User: The target is a bacterial GIY-YIG nuclease family protein: MAQRLKVSLKPKPALTMRRVALEHERLVYVICADKKLKYPNGYSQIAYIGTTKNGIARVAASAAFRSWDVLWSRGVHSADVRIVTCRPRQGFKSWMKLERALILAFREKFGEPPMCNVQGRAMKLQDEFDRFSFDRLSRIIDTLSETGAKSEREPITDTITGGDEEEA

The starting nanobody, numbered sequentially, is: EVQLVESGGGLVQAGGSLRLSCAASGSDYRLQYSRWYRQAPGKQRELVASIDFGGTTNYVDSVKGRFTISRDNAENTLYLQMNSLKPEDTAVYYCWDLNFNGIIRAYWGQGTQVTVSS

Model: All structures and binding effects discussed here are computed, not measured.

User: Should the binder's R105L mutant be considered a downgrade from the start?

Model: Yes, a predicted downgrade, so the start remains the incumbent. R105, in CDR3, rests against target S78. The leucine mutant has no reliable pose, so contacts cannot explain the loss, though a polar side chain may suit that spot better.

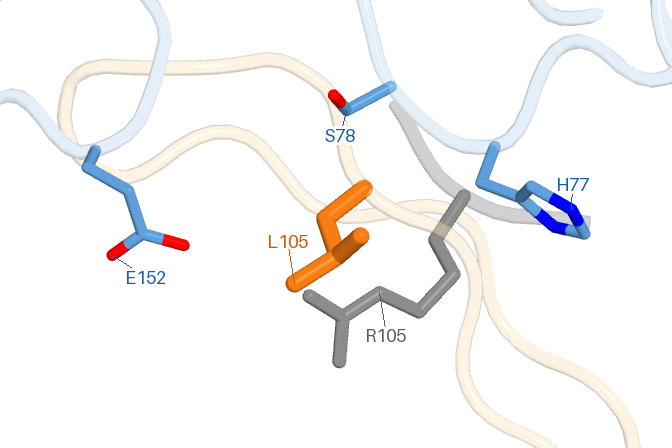
R105L near target H77, S78 and E152, with the old side chain gray, the new one orange and target residues blue. Dashes in these pictures mark polar contacts in a single prediction; only those that persist from model to model count as bonds in the text.

User: Classify the effect of R35Y on affinity: enhancing, neutral or detrimental?

Model: Strongly detrimental, by prediction. In CDR1, R35 lies against target F65, hydrogen-bonds to its backbone and forms a salt bridge with target D69. Tyrosine lacks the positive charge for that bridge, which may be why no convincing complex emerges.

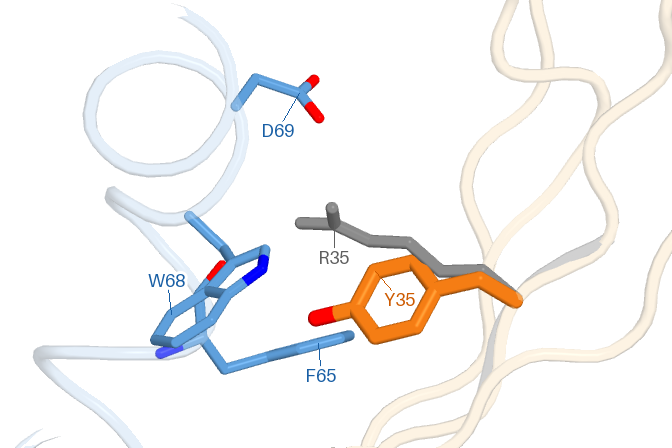
R35Y laid onto the earlier pose, beside target F65, W68 and D69.

User: Does F100L give the target a stronger partner than the incumbent?

Model: No, a weaker one is expected. The CDR3 ring of F100 covers target A57, A61 and V81, a nonpolar patch spanning helix and strand. Leucine leaves the pose uncertain, suggesting that hydrophobicity alone is not enough here.

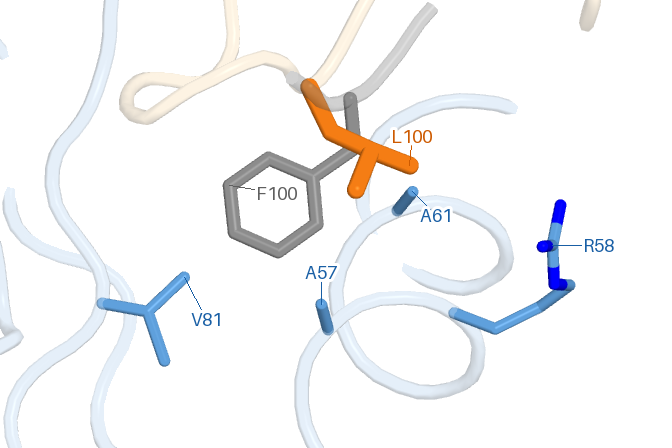
F100L with target A57, R58, A61 and V81.

User: Would S34N tighten or loosen the grip on the target?

Model: Tighten it greatly, the predictions say, and this mutant becomes the incumbent. Serine and asparagine at this CDR1 position both only graze target F65, but the binder's neighbouring Y33 gains a hydrogen bond to the backbone of target R58. The benefit may be indirect, through how the loop sits.

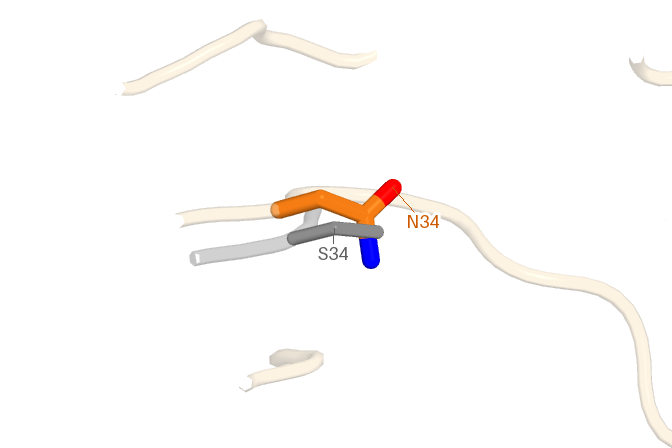
S34N, with no target residue close enough to draw.

User: True or false: I104L makes the nanobody a weaker binder.

Model: True, its modelled binding is far weaker. I104, in CDR3, nestles among target A64, W68, A79 and V81, and its backbone hydrogen-bonds to that of A79. Leucine yields no dependable pose. Isoleucine branches closer to the backbone and favors extended conformations, which may support pairing with the target strand.

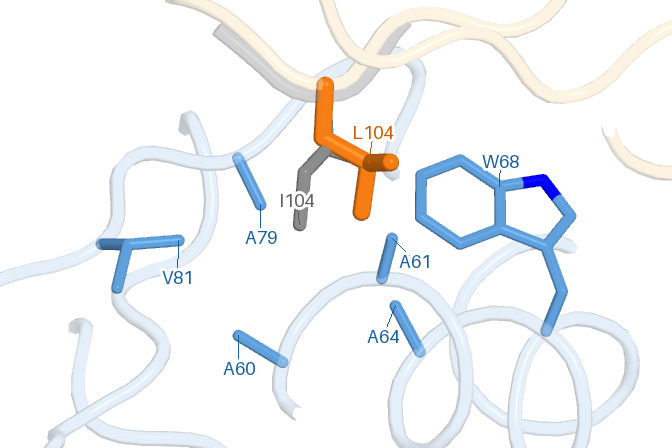
I104L laid onto the earlier pose, among target A64, W68, A79 and V81.

User: Should the L98Y mutant bind worse than the incumbent?

Model: Yes, it is predicted to bind much worse. L98, in CDR3, fits against A64, F65 and W68 on the target helix. The mutant cannot be placed with confidence, plausibly because a long, hydroxyl-tipped ring crowds this nonpolar surface.

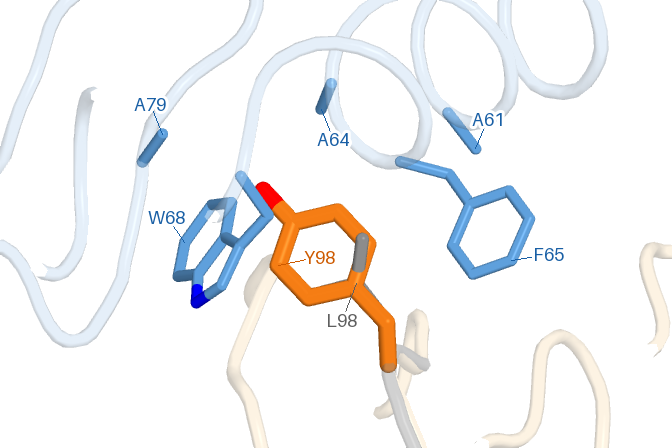
L98Y laid onto the earlier pose, against target A64, F65 and W68.

User: Does I104K count as a downgrade?

Model: Yes, a large computed downgrade. Isoleucine's fit against target A64, W68, A79 and V81 gives way to an unresolved pose. Burying lysine's charge there is probably costly, and since leucine also loses, shape seems to matter too.

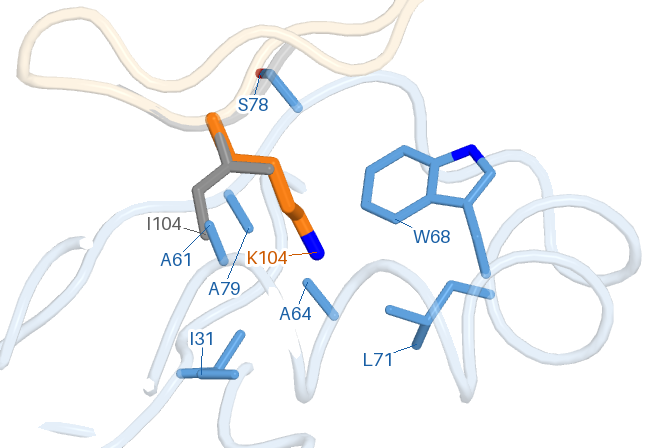
I104K laid onto the earlier pose, near target A64, W68, L71 and A79.

User: Is F100W enhancing, neutral or detrimental for affinity?

Model: Detrimental, as modelled. Tryptophan keeps phenylalanine's contacts with target A61 and V81, gives up A57 and reaches I56 and A60. Touching more of the target does not help, perhaps because the larger ring fits awkwardly.

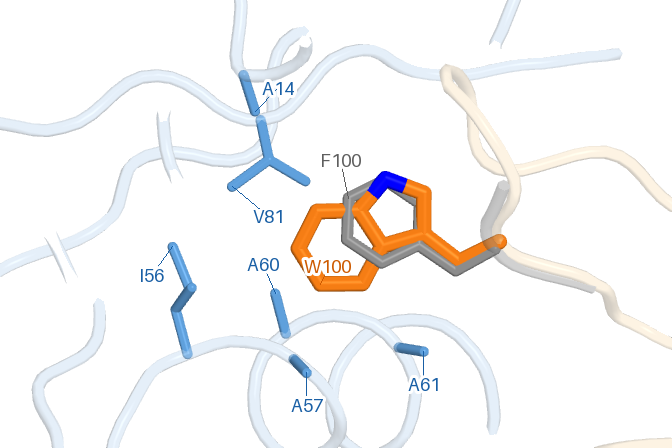
F100W with the old binder laid onto the new pose, near target I56, A57, A60, A61 and V81.

User: Does the target get a stronger partner with W96V?

Model: No, a far weaker one is predicted. W96, in CDR3, meets the aromatic rings of target F65 and W68. Valine produces no trustworthy pose and is probably too short to span the pair.

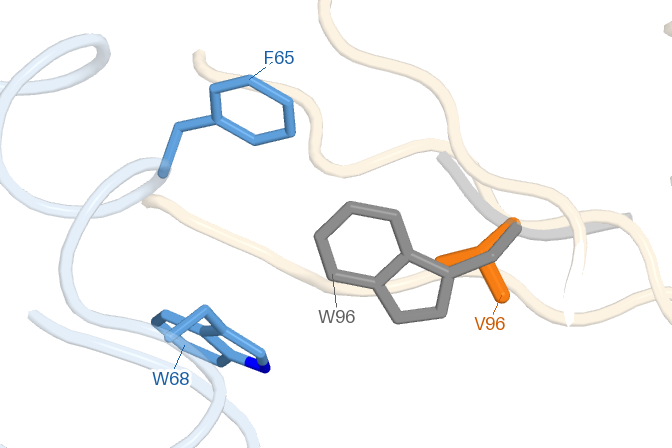
W96V laid onto the earlier pose, facing target F65 and W68.

User: Would D52Q tighten or loosen the grip?

Model: Loosen it, by prediction. Both side chains at this CDR2 position touch target F65, but the binder's Y33 loses its hydrogen bond to target S62. Aspartate's short reach or negative charge may help organize nearby residues.

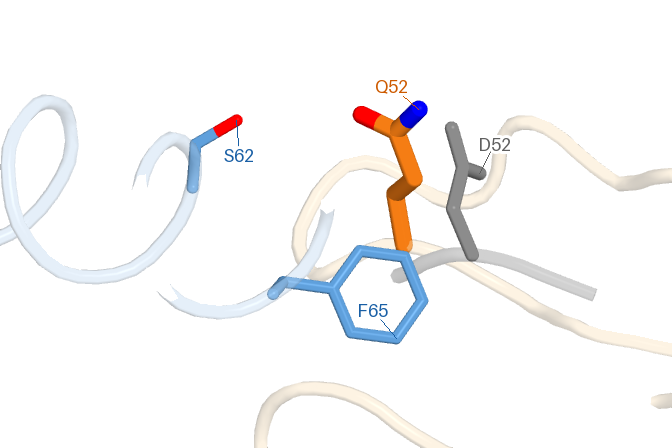
D52Q beside target S62 and F65.

User: True or false: F100V weakens binding.

Model: False, predicted binding is stronger, and the edit joins S34N in the incumbent. Valine keeps target A61 and trades A57 and V81 for L15 as the pose shifts. The binder's Q32 now hydrogen-bonds to target R58 and its Y33 leans on the same arginine, while its I104 loses contact with target W68. Given the leucine and tryptophan results, a compact side chain may be what lets the binder resettle.

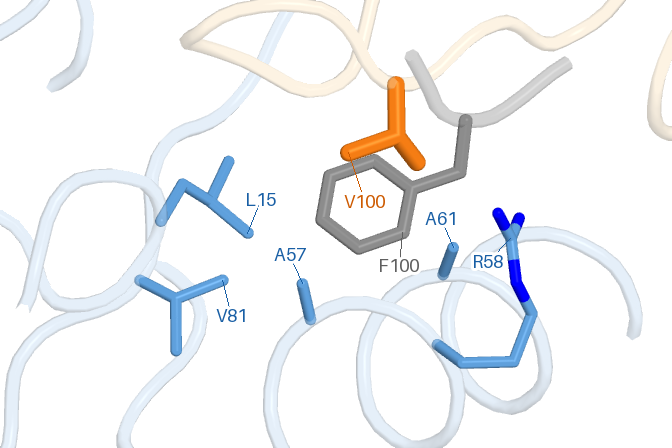
F100V with target L15, A57, R58, A61 and V81.

User: Should the A106G mutant bind worse than the incumbent?

Model: Yes, far worse binding is expected. A106, in CDR3, touches target W68 and makes a backbone-to-backbone hydrogen bond with target H77. No clear pose emerges with glycine, which removes the methyl group and may leave that backbone too flexible.

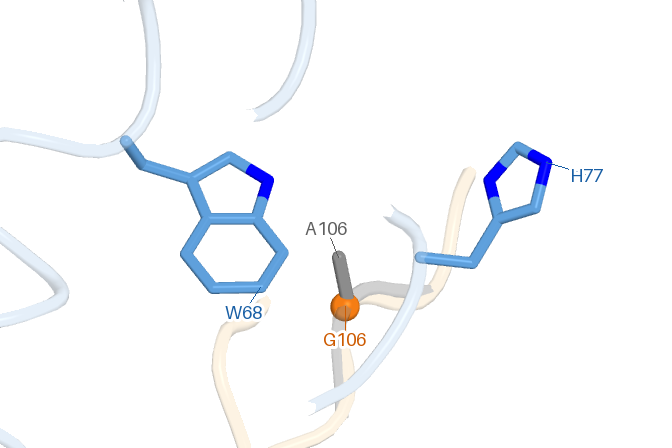
A106G laid onto the earlier pose, by target W68 and H77.

User: Is D52L a downgrade from the incumbent?

Model: Yes, a steep one in the predictions. Leucine still touches target F65, and the binder's S50 joins it as the pose moves. However, binder Q32 loses its hydrogen bond to target R58, and binder Y33 loses both its packing against R58 and its bond to target S62. As with glutamine, the cost seems to fall on neighbouring residues.

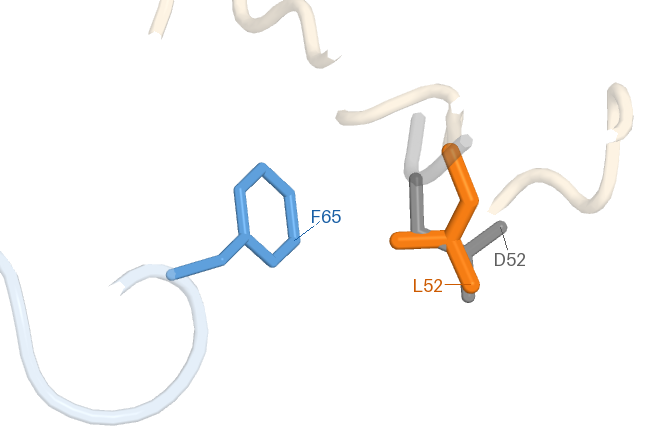
D52L next to target F65.

User: How would you classify Y33Q: enhancing, neutral or detrimental?

Model: Detrimental to computed affinity. Y33, in CDR1, lies across target R58, A61, S62 and F65, hydrogen-bonding to S62 and the R58 backbone. Glutamine packs only against F65 and bonds to the A61 backbone, while binder Q32 loses its bond to R58. The new hydrogen bond apparently cannot repay the lost packing.

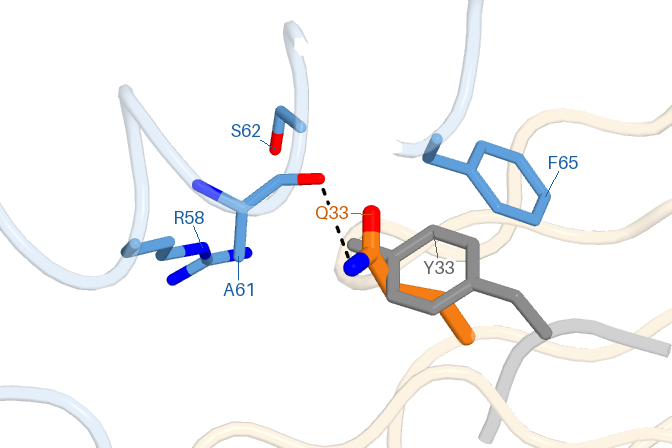
Y33Q with target R58, A61, S62 and F65.

User: Does Y33L give the target a stronger partner?

Model: Yes, a stronger one is predicted, and it becomes the incumbent. Leucine keeps packing against target A61 and F65, and binder V100 gains contact with target A57. Tyrosine's hydrogen bonds disappear, as does the one from binder Q32 to target R58. Set beside glutamine, this suggests that nonpolar fit matters more here than hydrogen bonding.

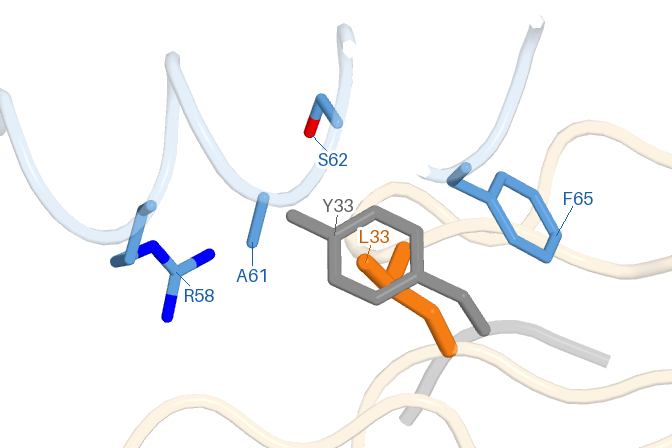
Y33L with target R58, A61, S62 and F65.

User: Which design is best overall?

Model: The one carrying Y33L, S34N and F100V, predicted to bind far better than the start: EVQLVESGGGLVQAGGSLRLSCAASGSDYRLQLNRWYRQAPGKQRELVASIDFGGTTNYVDSVKGRFTISRDNAENTLYLQMNSLKPEDTAVYYCWDLNVNGIIRAYWGQGTQVTVSS

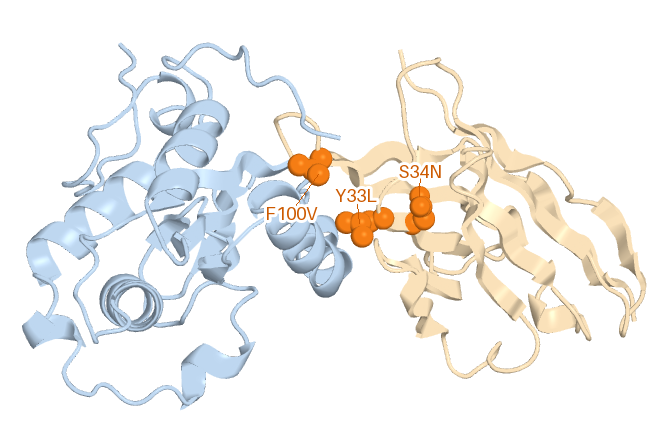
The whole final complex, target pale blue and binder pale orange, with side chains that differ from the start as orange spheres.

User: What does this target want from a binder?

Model: The predictions favor closely fitted nonpolar side chains along the target helix at A57, A61, A64, F65 and W68. On the binder, that means leucine at 33 and 98, a broad tryptophan at 96, a compact valine at 100 and isoleucine at 104.

Around that core, they favor binder R35 paired with target D69, and backbone hydrogen bonds from binder I104 and A106 to target A79 and H77. The binder's N34 and D52 seem to help indirectly, and arginine is preferred to leucine at 105. In the framework, Y37 bonds to target D69, and R45 and W108 touch target W72, though no edit tests them.

They disfavor removing the charge at binder 35 or 52, shrinking 96 or 106, enlarging 98 or 100, and putting glutamine at 33 or lysine at 104, where even leucine is predicted to be costly.